Interviewer: A glutamate lies among hydrophobic side chains on our target, a Tat pathway signal sequence domain protein from Veillonellaceae. The binder is an antibody Fv.

The target reads: MKKLLTALGAAAVIATMTMPVSAEKLWKYSETVTIDLAEARYKPTTDGHDILEFVAVEQLPDGTCTYTYVYDRTAGTIQVKEMEKTTKKLHYKSNFSATSVNSTNPVIRERAQMAEAVYQRKVHKK

The starting design reads: VH: QVQLQESGPGLVKPSQTLSLTCSFSGFSLSTSGYGVGWIRQPSGKGLEWLAHIYGSGSKYYNPSLKSRLTISKDTSKNQVSLKITSVTAADTAVYFCARAYGRFGYLDSWGQGTLVTVSS VL: DIQMTQSTSSLSASVGDRVTITCRASQSVDNYLNWYQQKPGKAVKLLIYWAIFLYSGVPSRFSGSGSGTDYTLTISSLQQEDFATYFCQQYASVPWTFGQGTKLEIK

Structure prediction before any mutation:
Amino acid sequence: MKKLLTALGAAAVIATMTMPVSAEKLWKYSETVTIDLAEARYKPTTDGHDILEFVAVEQLPDGTCTYTYVYDRTAGTIQVKEMEKTTKKLHYKSNFSATSVNSTNPVIRERAQMAEAVYQRKVHKK
Amino acid sequence: QVQLQESGPGLVKPSQTLSLTCSFSGFSLSTSGYGVGWIRQPSGKGLEWLAHIYGSGSKYYNPSLKSRLTISKDTSKNQVSLKITSVTAADTAVYFCARAYGRFGYLDSWGQGTLVTVSS
Amino acid sequence: DIQMTQSTSSLSASVGDRVTITCRASQSVDNYLNWYQQKPGKAVKLLIYWAIFLYSGVPSRFSGSGSGTDYTLTISSLQQEDFATYFCQQYASVPWTFGQGTKLEIK
Repeated sequence: MKKLLTALGAAAVIATMTMPVSAEKLWKYSETVTIDLAEARYKPTTDGHDILEFVAVEQLPDGTCTYTYVYDRTAGTIQVKEMEKTTKKLHYKSNFSATSVNSTNPVIRERAQMAEAVYQRKVHKK
Repeated sequence: QVQLQESGPGLVKPSQTLSLTCSFSGFSLSTSGYGVGWIRQPSGKGLEWLAHIYGSGSKYYNPSLKSRLTISKDTSKNQVSLKITSVTAADTAVYFCARAYGRFGYLDSWGQGTLVTVSS
Repeated sequence: DIQMTQSTSSLSASVGDRVTITCRASQSVDNYLNWYQQKPGKAVKLLIYWAIFLYSGVPSRFSGSGSGTDYTLTISSLQQEDFATYFCQQYASVPWTFGQGTKLEIK
């Protein structure tokens, strides 16, 4: 029985994140990526920005990466606020700067597409 | 085992369209996260990224070549194709296809490459 | 375009040596960097991804380090099968670009 490991890497951004993970809320976005919809939080700012914070877990040959994404839909930016890589001998944390969702870079465009799909599923009920 | 193999014409005349096919096995583009990319290496020069296509259908092109490149896939045949229009001698190179993982931009399985010469 | 420069085009070393290969980006790539190995007549192999992560099946004598613009591939104790050409690749910006390679030869 495998649970999404969201509490360690995501705590700073999703301060209300808890470990009660529902199987109904685990969305297999792709072969390698699962989204924790229960931990996805819509967090509008005082400036009126639509901000979605969510956790994704990526299964890799050498271990897992757990990501905390911050998607500012109003500003058109996507950020990996925290990446936590866990293998047999490595526990590594890093972060990335926010980038434009209009980037032509395939990695950033794929992040943006995923973030929009989570937004639609969580906020607009698709 | 993931395997990729390039096929192409070997020789192409200037101004014609170069067509390349990547046939692969051991993975499928019907599941997202993976793609196929094209990279070339002119003789005595470095590697040049050309294009990627992912299982989602998303396509990405080198901006300096975008007007001449078309990438497409046939998921049922496990094939990806690249066309380069209006070729010149500068397009003479070894052409590689490789499996791409979009989230880390890495190319974790490469074909052996196929030489294409542009000559009149 | 982000240029990737490997200042050493050829390097001679002996089995058992510690070898370092450097790669410099013309602007920061924020660890959006991979390392590859190429041998004549063989398919290119991925060694390191995201500057520091060892790809599955790659021997632990290989490691990556660096940040910003300066990156290093290290082989802690060179083996006979490690004589090859090594190159970096950035994916922080399109076009994705490669270093020109460093050929590691037997001394």

Designer: Every structure and binding effect here comes from computation rather than measurement. Numbering is sequential along each chain. Binder residues carry VH or VL; all others are the target's.

Interviewer: VH Arg103 forms a salt bridge with that glutamate, Glu58, and touches Val33. What's the likely effect of VH R103F?

Designer: Likely a gain in binding, so this becomes the template, the best design so far, on which swaps are made. The salt bridge goes, but the ring adds Tyr67, Glu110, Arg111 and Met114, and the backbone hydrogen-bonds to Arg111. Broader packing may help, as may removing a positive charge near Arg111.

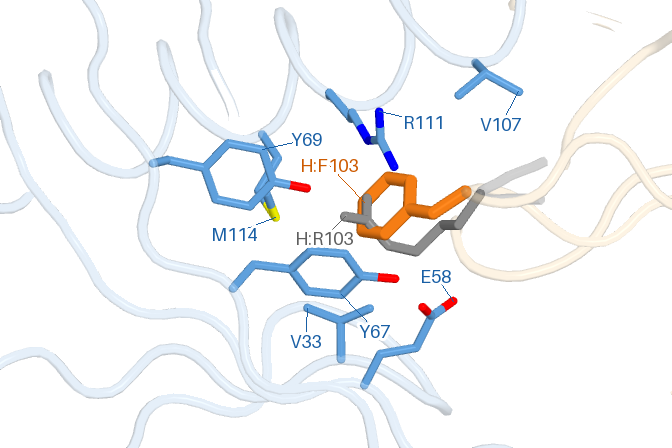
VH R103F near Val33, Glu58 and Arg111, with the old side chain gray, the new one orange and target residues blue. Here and below, any dashes link polar atoms that lie close in one sampled model; the text goes by what most predictions agree on, which may be fewer bonds.

Interviewer: Does giving up that ring's packing with VH F103D enhance binding?

Designer: No, predicted binding is about the same, and VH Phe103 stays. Aspartate touches Tyr67 and forms a salt bridge with Arg111, so charge pairing apparently offsets the lost packing.

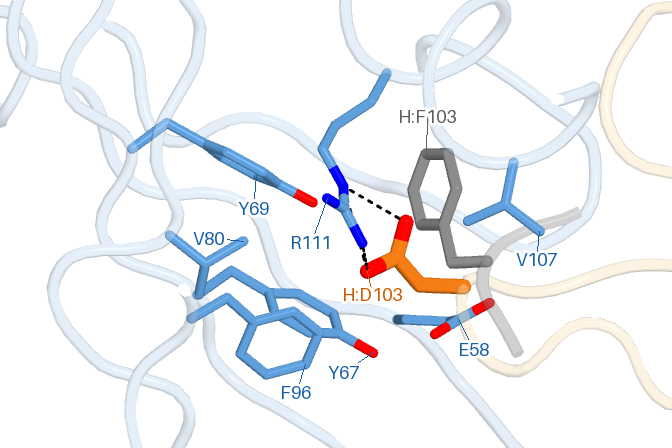
VH F103D near Glu58, Tyr67 and Arg111.

Interviewer: VH Phe104 rests against Leu60, Cys65 and Met83. If the template acquires VH F104I, which way does binding move?

Designer: Downward, most likely. Isoleucine keeps Leu60 and gains backbone hydrogen bonds to Glu58 and Tyr67, but loses Cys65 and Met83. It seems too short to span this hydrophobic patch.

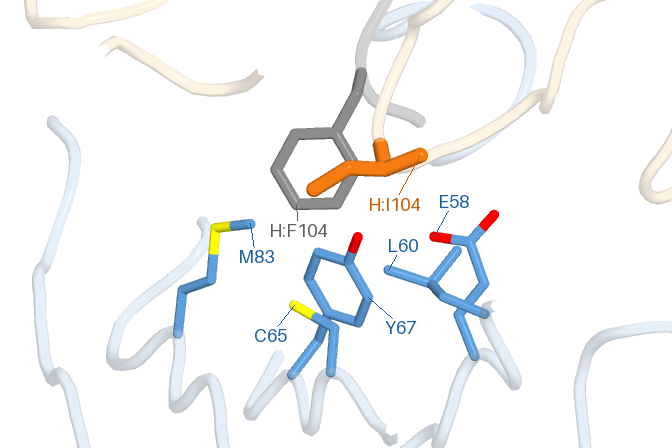
VH F104I beside Leu60, Cys65 and Met83.

Interviewer: VL Asp30 has no lasting target contact. Does VL D30E tend to improve or spoil binding?

Designer: Neither, in the prediction. The longer side chain hydrogen-bonds to Ser97, but a peripheral bond probably gains little over bonding to water.

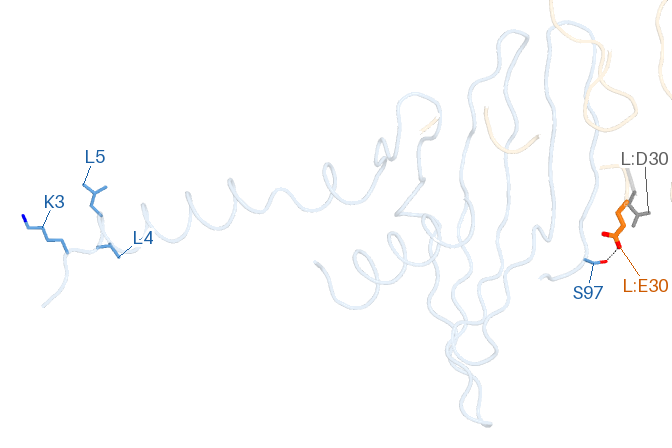
VL D30E with Lys3, Leu4 and Ser97.

Interviewer: VL Leu54 only grazes Asp62. What should we expect from VL L54R?

Designer: Likely no real change. Arginine also only brushes Asp62, and the opposite charges form no salt bridge.

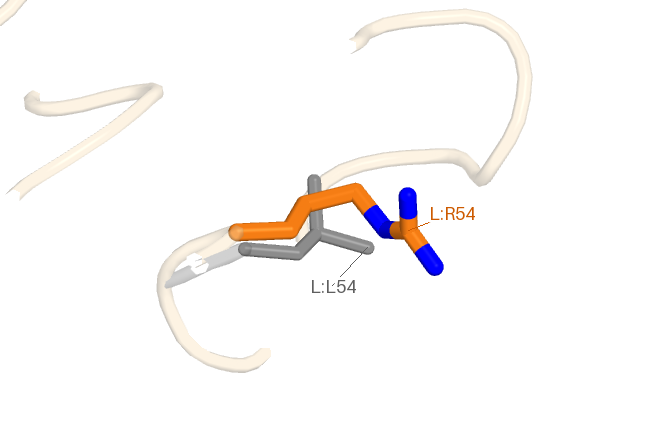
VL L54R, with no target residue near enough to draw.

Interviewer: Back at VL Asp30, still without a steady partner, does VL D30M enhance binding?

Designer: No, modelled binding is essentially unaltered. Methionine finds no partner either, suggesting a tolerant position. The template still carries only VH R103F.

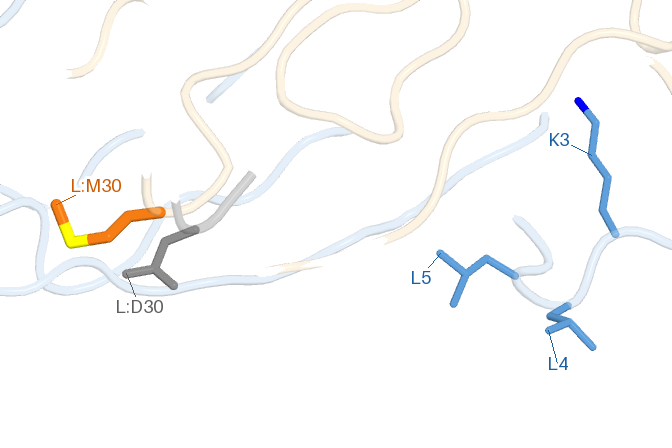
VL D30M with Lys3, Leu4 and Leu5.

Interviewer: VH Tyr54 lies against Pro106 and Glu110, while VH Phe103 fills the pocket between Val33 and Met114. Where does binding go with VH Y54F+F103S?

Designer: Most likely down. VH Phe54 keeps only Pro106, and VH Ser103 trades the ring's packing for a hydrogen bond to Glu58. Emptying the pocket without aspartate's compensating salt bridge is a plausible cause, though the swaps aren't separated.

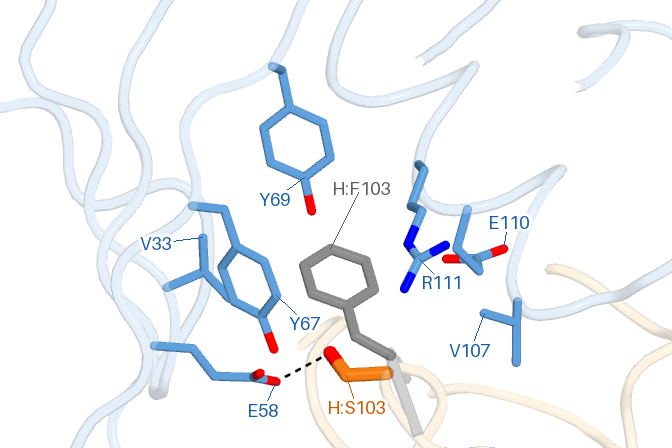
VH F103S near Val33, Glu58 and Arg111.

Interviewer: Take that same pocket ring along with VL Ile52, which touches Tyr92. Does VH F103W + VL I52M improve or spoil binding?

Designer: It is predicted to spoil it. VL Met52 still meets Tyr92, and tryptophan keeps the pocket contacts except Tyr67. The larger ring may fit less well, but either swap could be responsible.

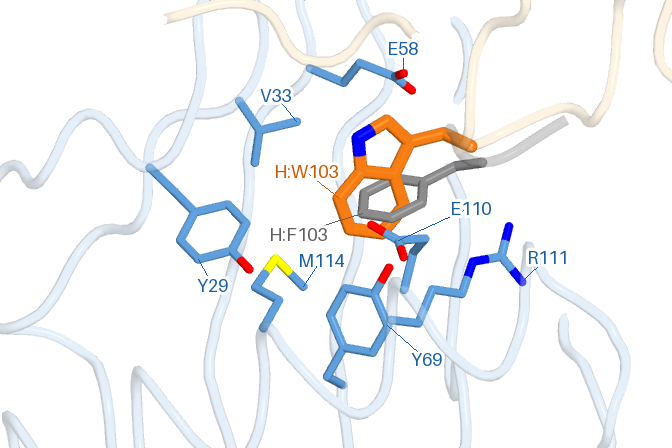
VH F103W among Val33, Glu58, Arg111 and Met114.

Interviewer: VL Ala92 hydrogen-bonds to Asn105 through its backbone. What's the likely effect of VL A92N?

Designer: Probably no real change. Asparagine keeps that bond, which presumably depends little on the side chain.

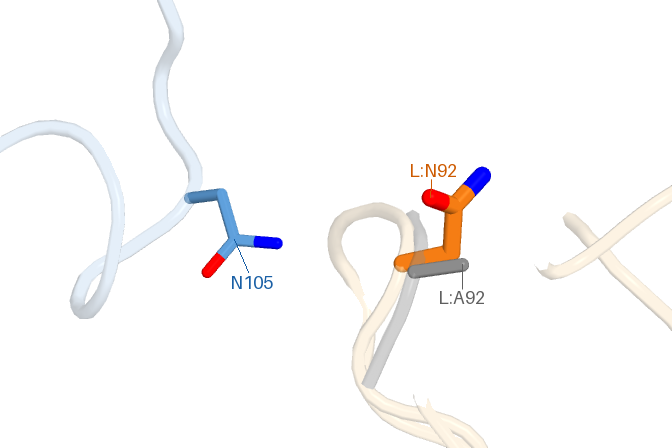
VL A92N beside Asn105.

Interviewer: VL Trp50 covers Met83, Tyr92, Ser94 and Phe96, and VL Leu54 skims Asp62. Does the VL W50I+L54Y variant enhance binding?

Designer: No, it reduces predicted binding. VL Ile50 retains only Met83 and Phe96, while VL Tyr54 hardly reaches Asp62 and Lys89. Losing the broad indole surface may explain this, although the pairing leaves that open.

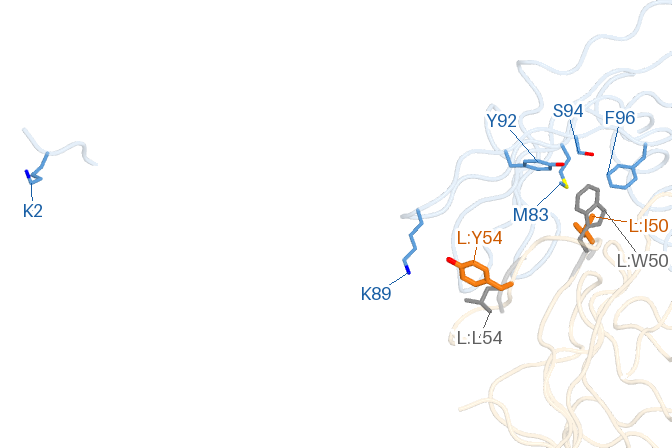
VL W50I+L54Y with Met83, Lys89, Tyr92 and Phe96.

Interviewer: VL Tyr49, a framework residue, leans on Leu60 and Asp62 and hydrogen-bonds to Asp62 and Lys85. VL Ser56 touches Pro61 and Asp62. Which way would VL Y49Q+S56R move binding?

Designer: Sharply downward, most likely. VL Gln49 loses both bonds and merely grazes Leu60, and VL Arg56 keeps only Pro61. Both VH Phe103 and VH Phe104 lose some packing too. Tyrosine's combination of ring and hydroxyl may anchor this region, but the arginine could share the blame.

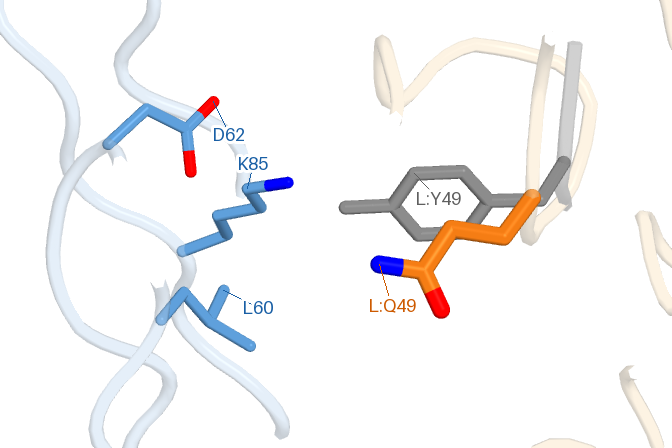
VL Y49Q near Leu60, Asp62 and Lys85.

Interviewer: VH Tyr60 sits against Pro106 and Arg109 and hydrogen-bonds to Glu110. Does VH Y60M tend to help or hurt?

Designer: It is predicted to hurt badly. Methionine keeps Pro106 and Arg109 but loses the bond, and VL Tyr49 loses hold of Leu60 and Asp62. The rigid ring may help seat the whole Fv, so the hydroxyl needn't be the full explanation.

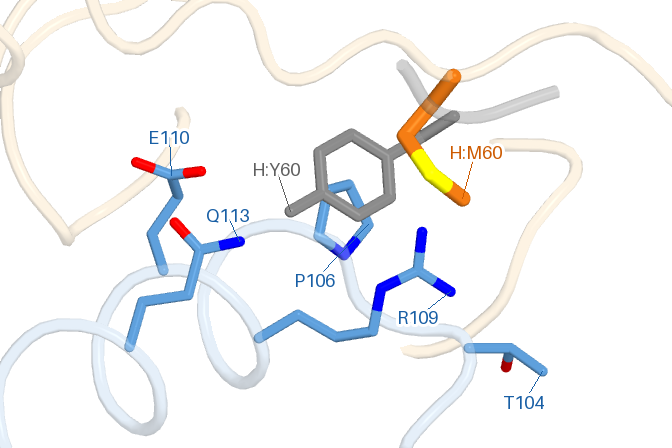
VH Y60M beside Pro106, Arg109 and Glu110.

Interviewer: VH Tyr54 contacts Pro106 and Glu110, and VH Gly105 scarcely reaches Val107. What's the likely effect of VH Y54F+G105L?

Designer: Likely a gain, and both swaps join the template. VH Phe54 keeps both contacts, and VH Leu105 settles against Val107. VH Ser56 gains hydrogen bonds to Glu110 and Gln113, while VH Tyr60 loses its bond to Glu110. Leucine may add hydrophobic contact or stiffen the loop, but neither swap is tested alone.

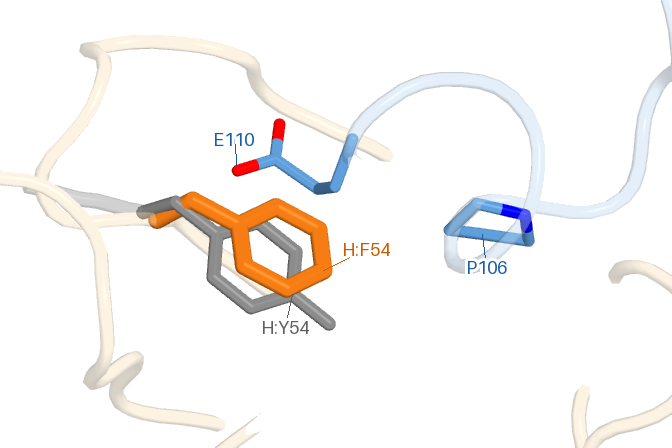
VH Y54F beside Pro106 and Glu110.

Interviewer: VH Tyr60 still meets Pro106 and Arg109, and the pocket contacts of VH Phe103 now include Val107. Does VH Y60M+F103M enhance binding?

Designer: No, computed binding falls. VH Met60 loses Arg109, and VH Met103 loses Tyr67 and Val107. Since VH Y60M alone is damaging on the earlier template, this says little about methionine in the pocket.

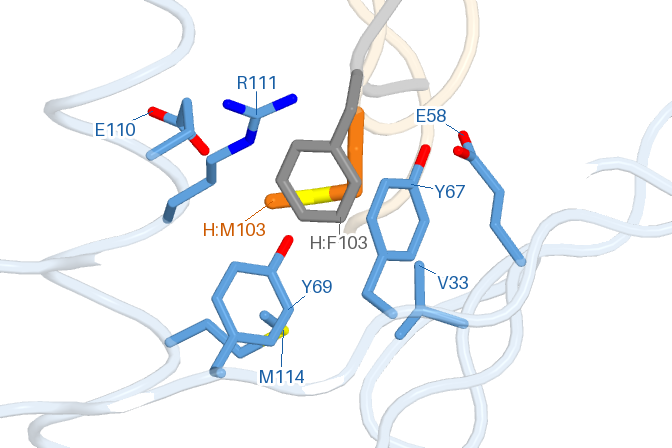
VH F103M among Val33, Glu58, Tyr67 and Met114.

Interviewer: VH Phe54 rests on Pro106 and Glu110, and VL Phe53 on Lys85, Leu90 and Tyr92. If the template acquires VH F54N + VL F53N, where does binding go?

Designer: Far down, most likely. VH Asn54 hydrogen-bonds to Glu110 but loses Pro106. VL Asn53 bonds to Lys85 and Tyr92 but gives up packing against Leu90 and Tyr92. The new polar bonds apparently can't replace the aromatic surfaces, though each swap's share is unknown.

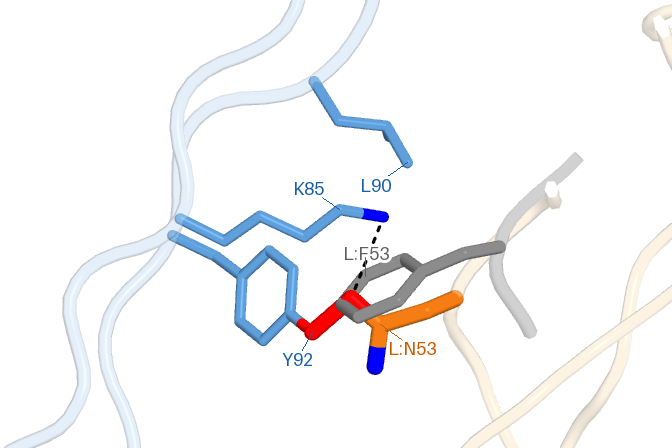
VL F53N with Lys85, Leu90 and Tyr92.

Interviewer: VH Tyr106 makes only glancing contact with Leu60 and Pro61. Does VH Y106M tend to improve or spoil binding?

Designer: It is predicted to improve it, and the swap is kept. Methionine's contacts are just as faint, so they don't explain the gain. The effect may be indirect: VH Tyr101 gains packing against Leu60 and Pro61, and VL Tyr49 gains a hydrogen bond to Asp62.

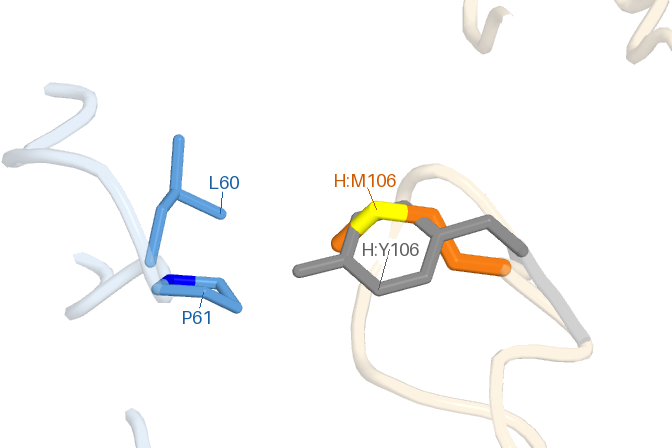
VH Y106M near Leu60 and Pro61.

Interviewer: Which design is best overall?

Designer: The one carrying VH Y54F+R103F+G105L+Y106M. Its predicted binding is far better than the starting design's, and its interface is modelled with confidence.

It reads: VH: QVQLQESGPGLVKPSQTLSLTCSFSGFSLSTSGYGVGWIRQPSGKGLEWLAHIFGSGSKYYNPSLKSRLTISKDTSKNQVSLKITSVTAADTAVYFCARAYGFFLMLDSWGQGTLVTVSS VL: DIQMTQSTSSLSASVGDRVTITCRASQSVDNYLNWYQQKPGKAVKLLIYWAIFLYSGVPSRFSGSGSGTDYTLTISSLQQEDFATYFCQQYASVPWTFGQGTKLEIK

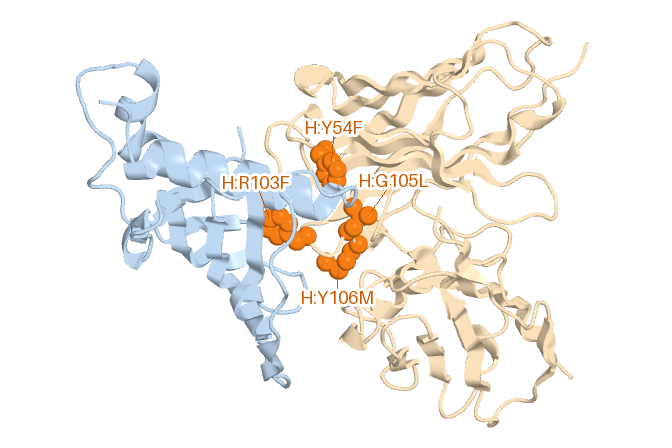
The final complex, with the target pale blue, the binder pale orange and side chains that differ from the start as orange spheres.

Interviewer: So what does this target want from a binder?

Designer: The predictions favor aromatic packing from both chains. Phenylalanine suits VH 103, between Val33, Glu58 and the helix bearing Arg111, although aspartate does about as well. VH Phe104 covers Leu60, Cys65 and Met83, while VH Phe54 and VH Tyr60 meet the helix at Pro106. Methionine is preferred to tyrosine at VH 106.

With less certainty, because the evidence comes from paired swaps, they favor leucine at VH 105, VL Tyr49 bonding to Asp62 and Lys85, and broad rings at VL 50 and VL 53.

They argue against trading these rings for smaller or more flexible uncharged side chains, even when new hydrogen bonds appear. Little is expected from the single swaps tried at VL 30, VL 54 and VL 92, where the side chains hardly engage the target.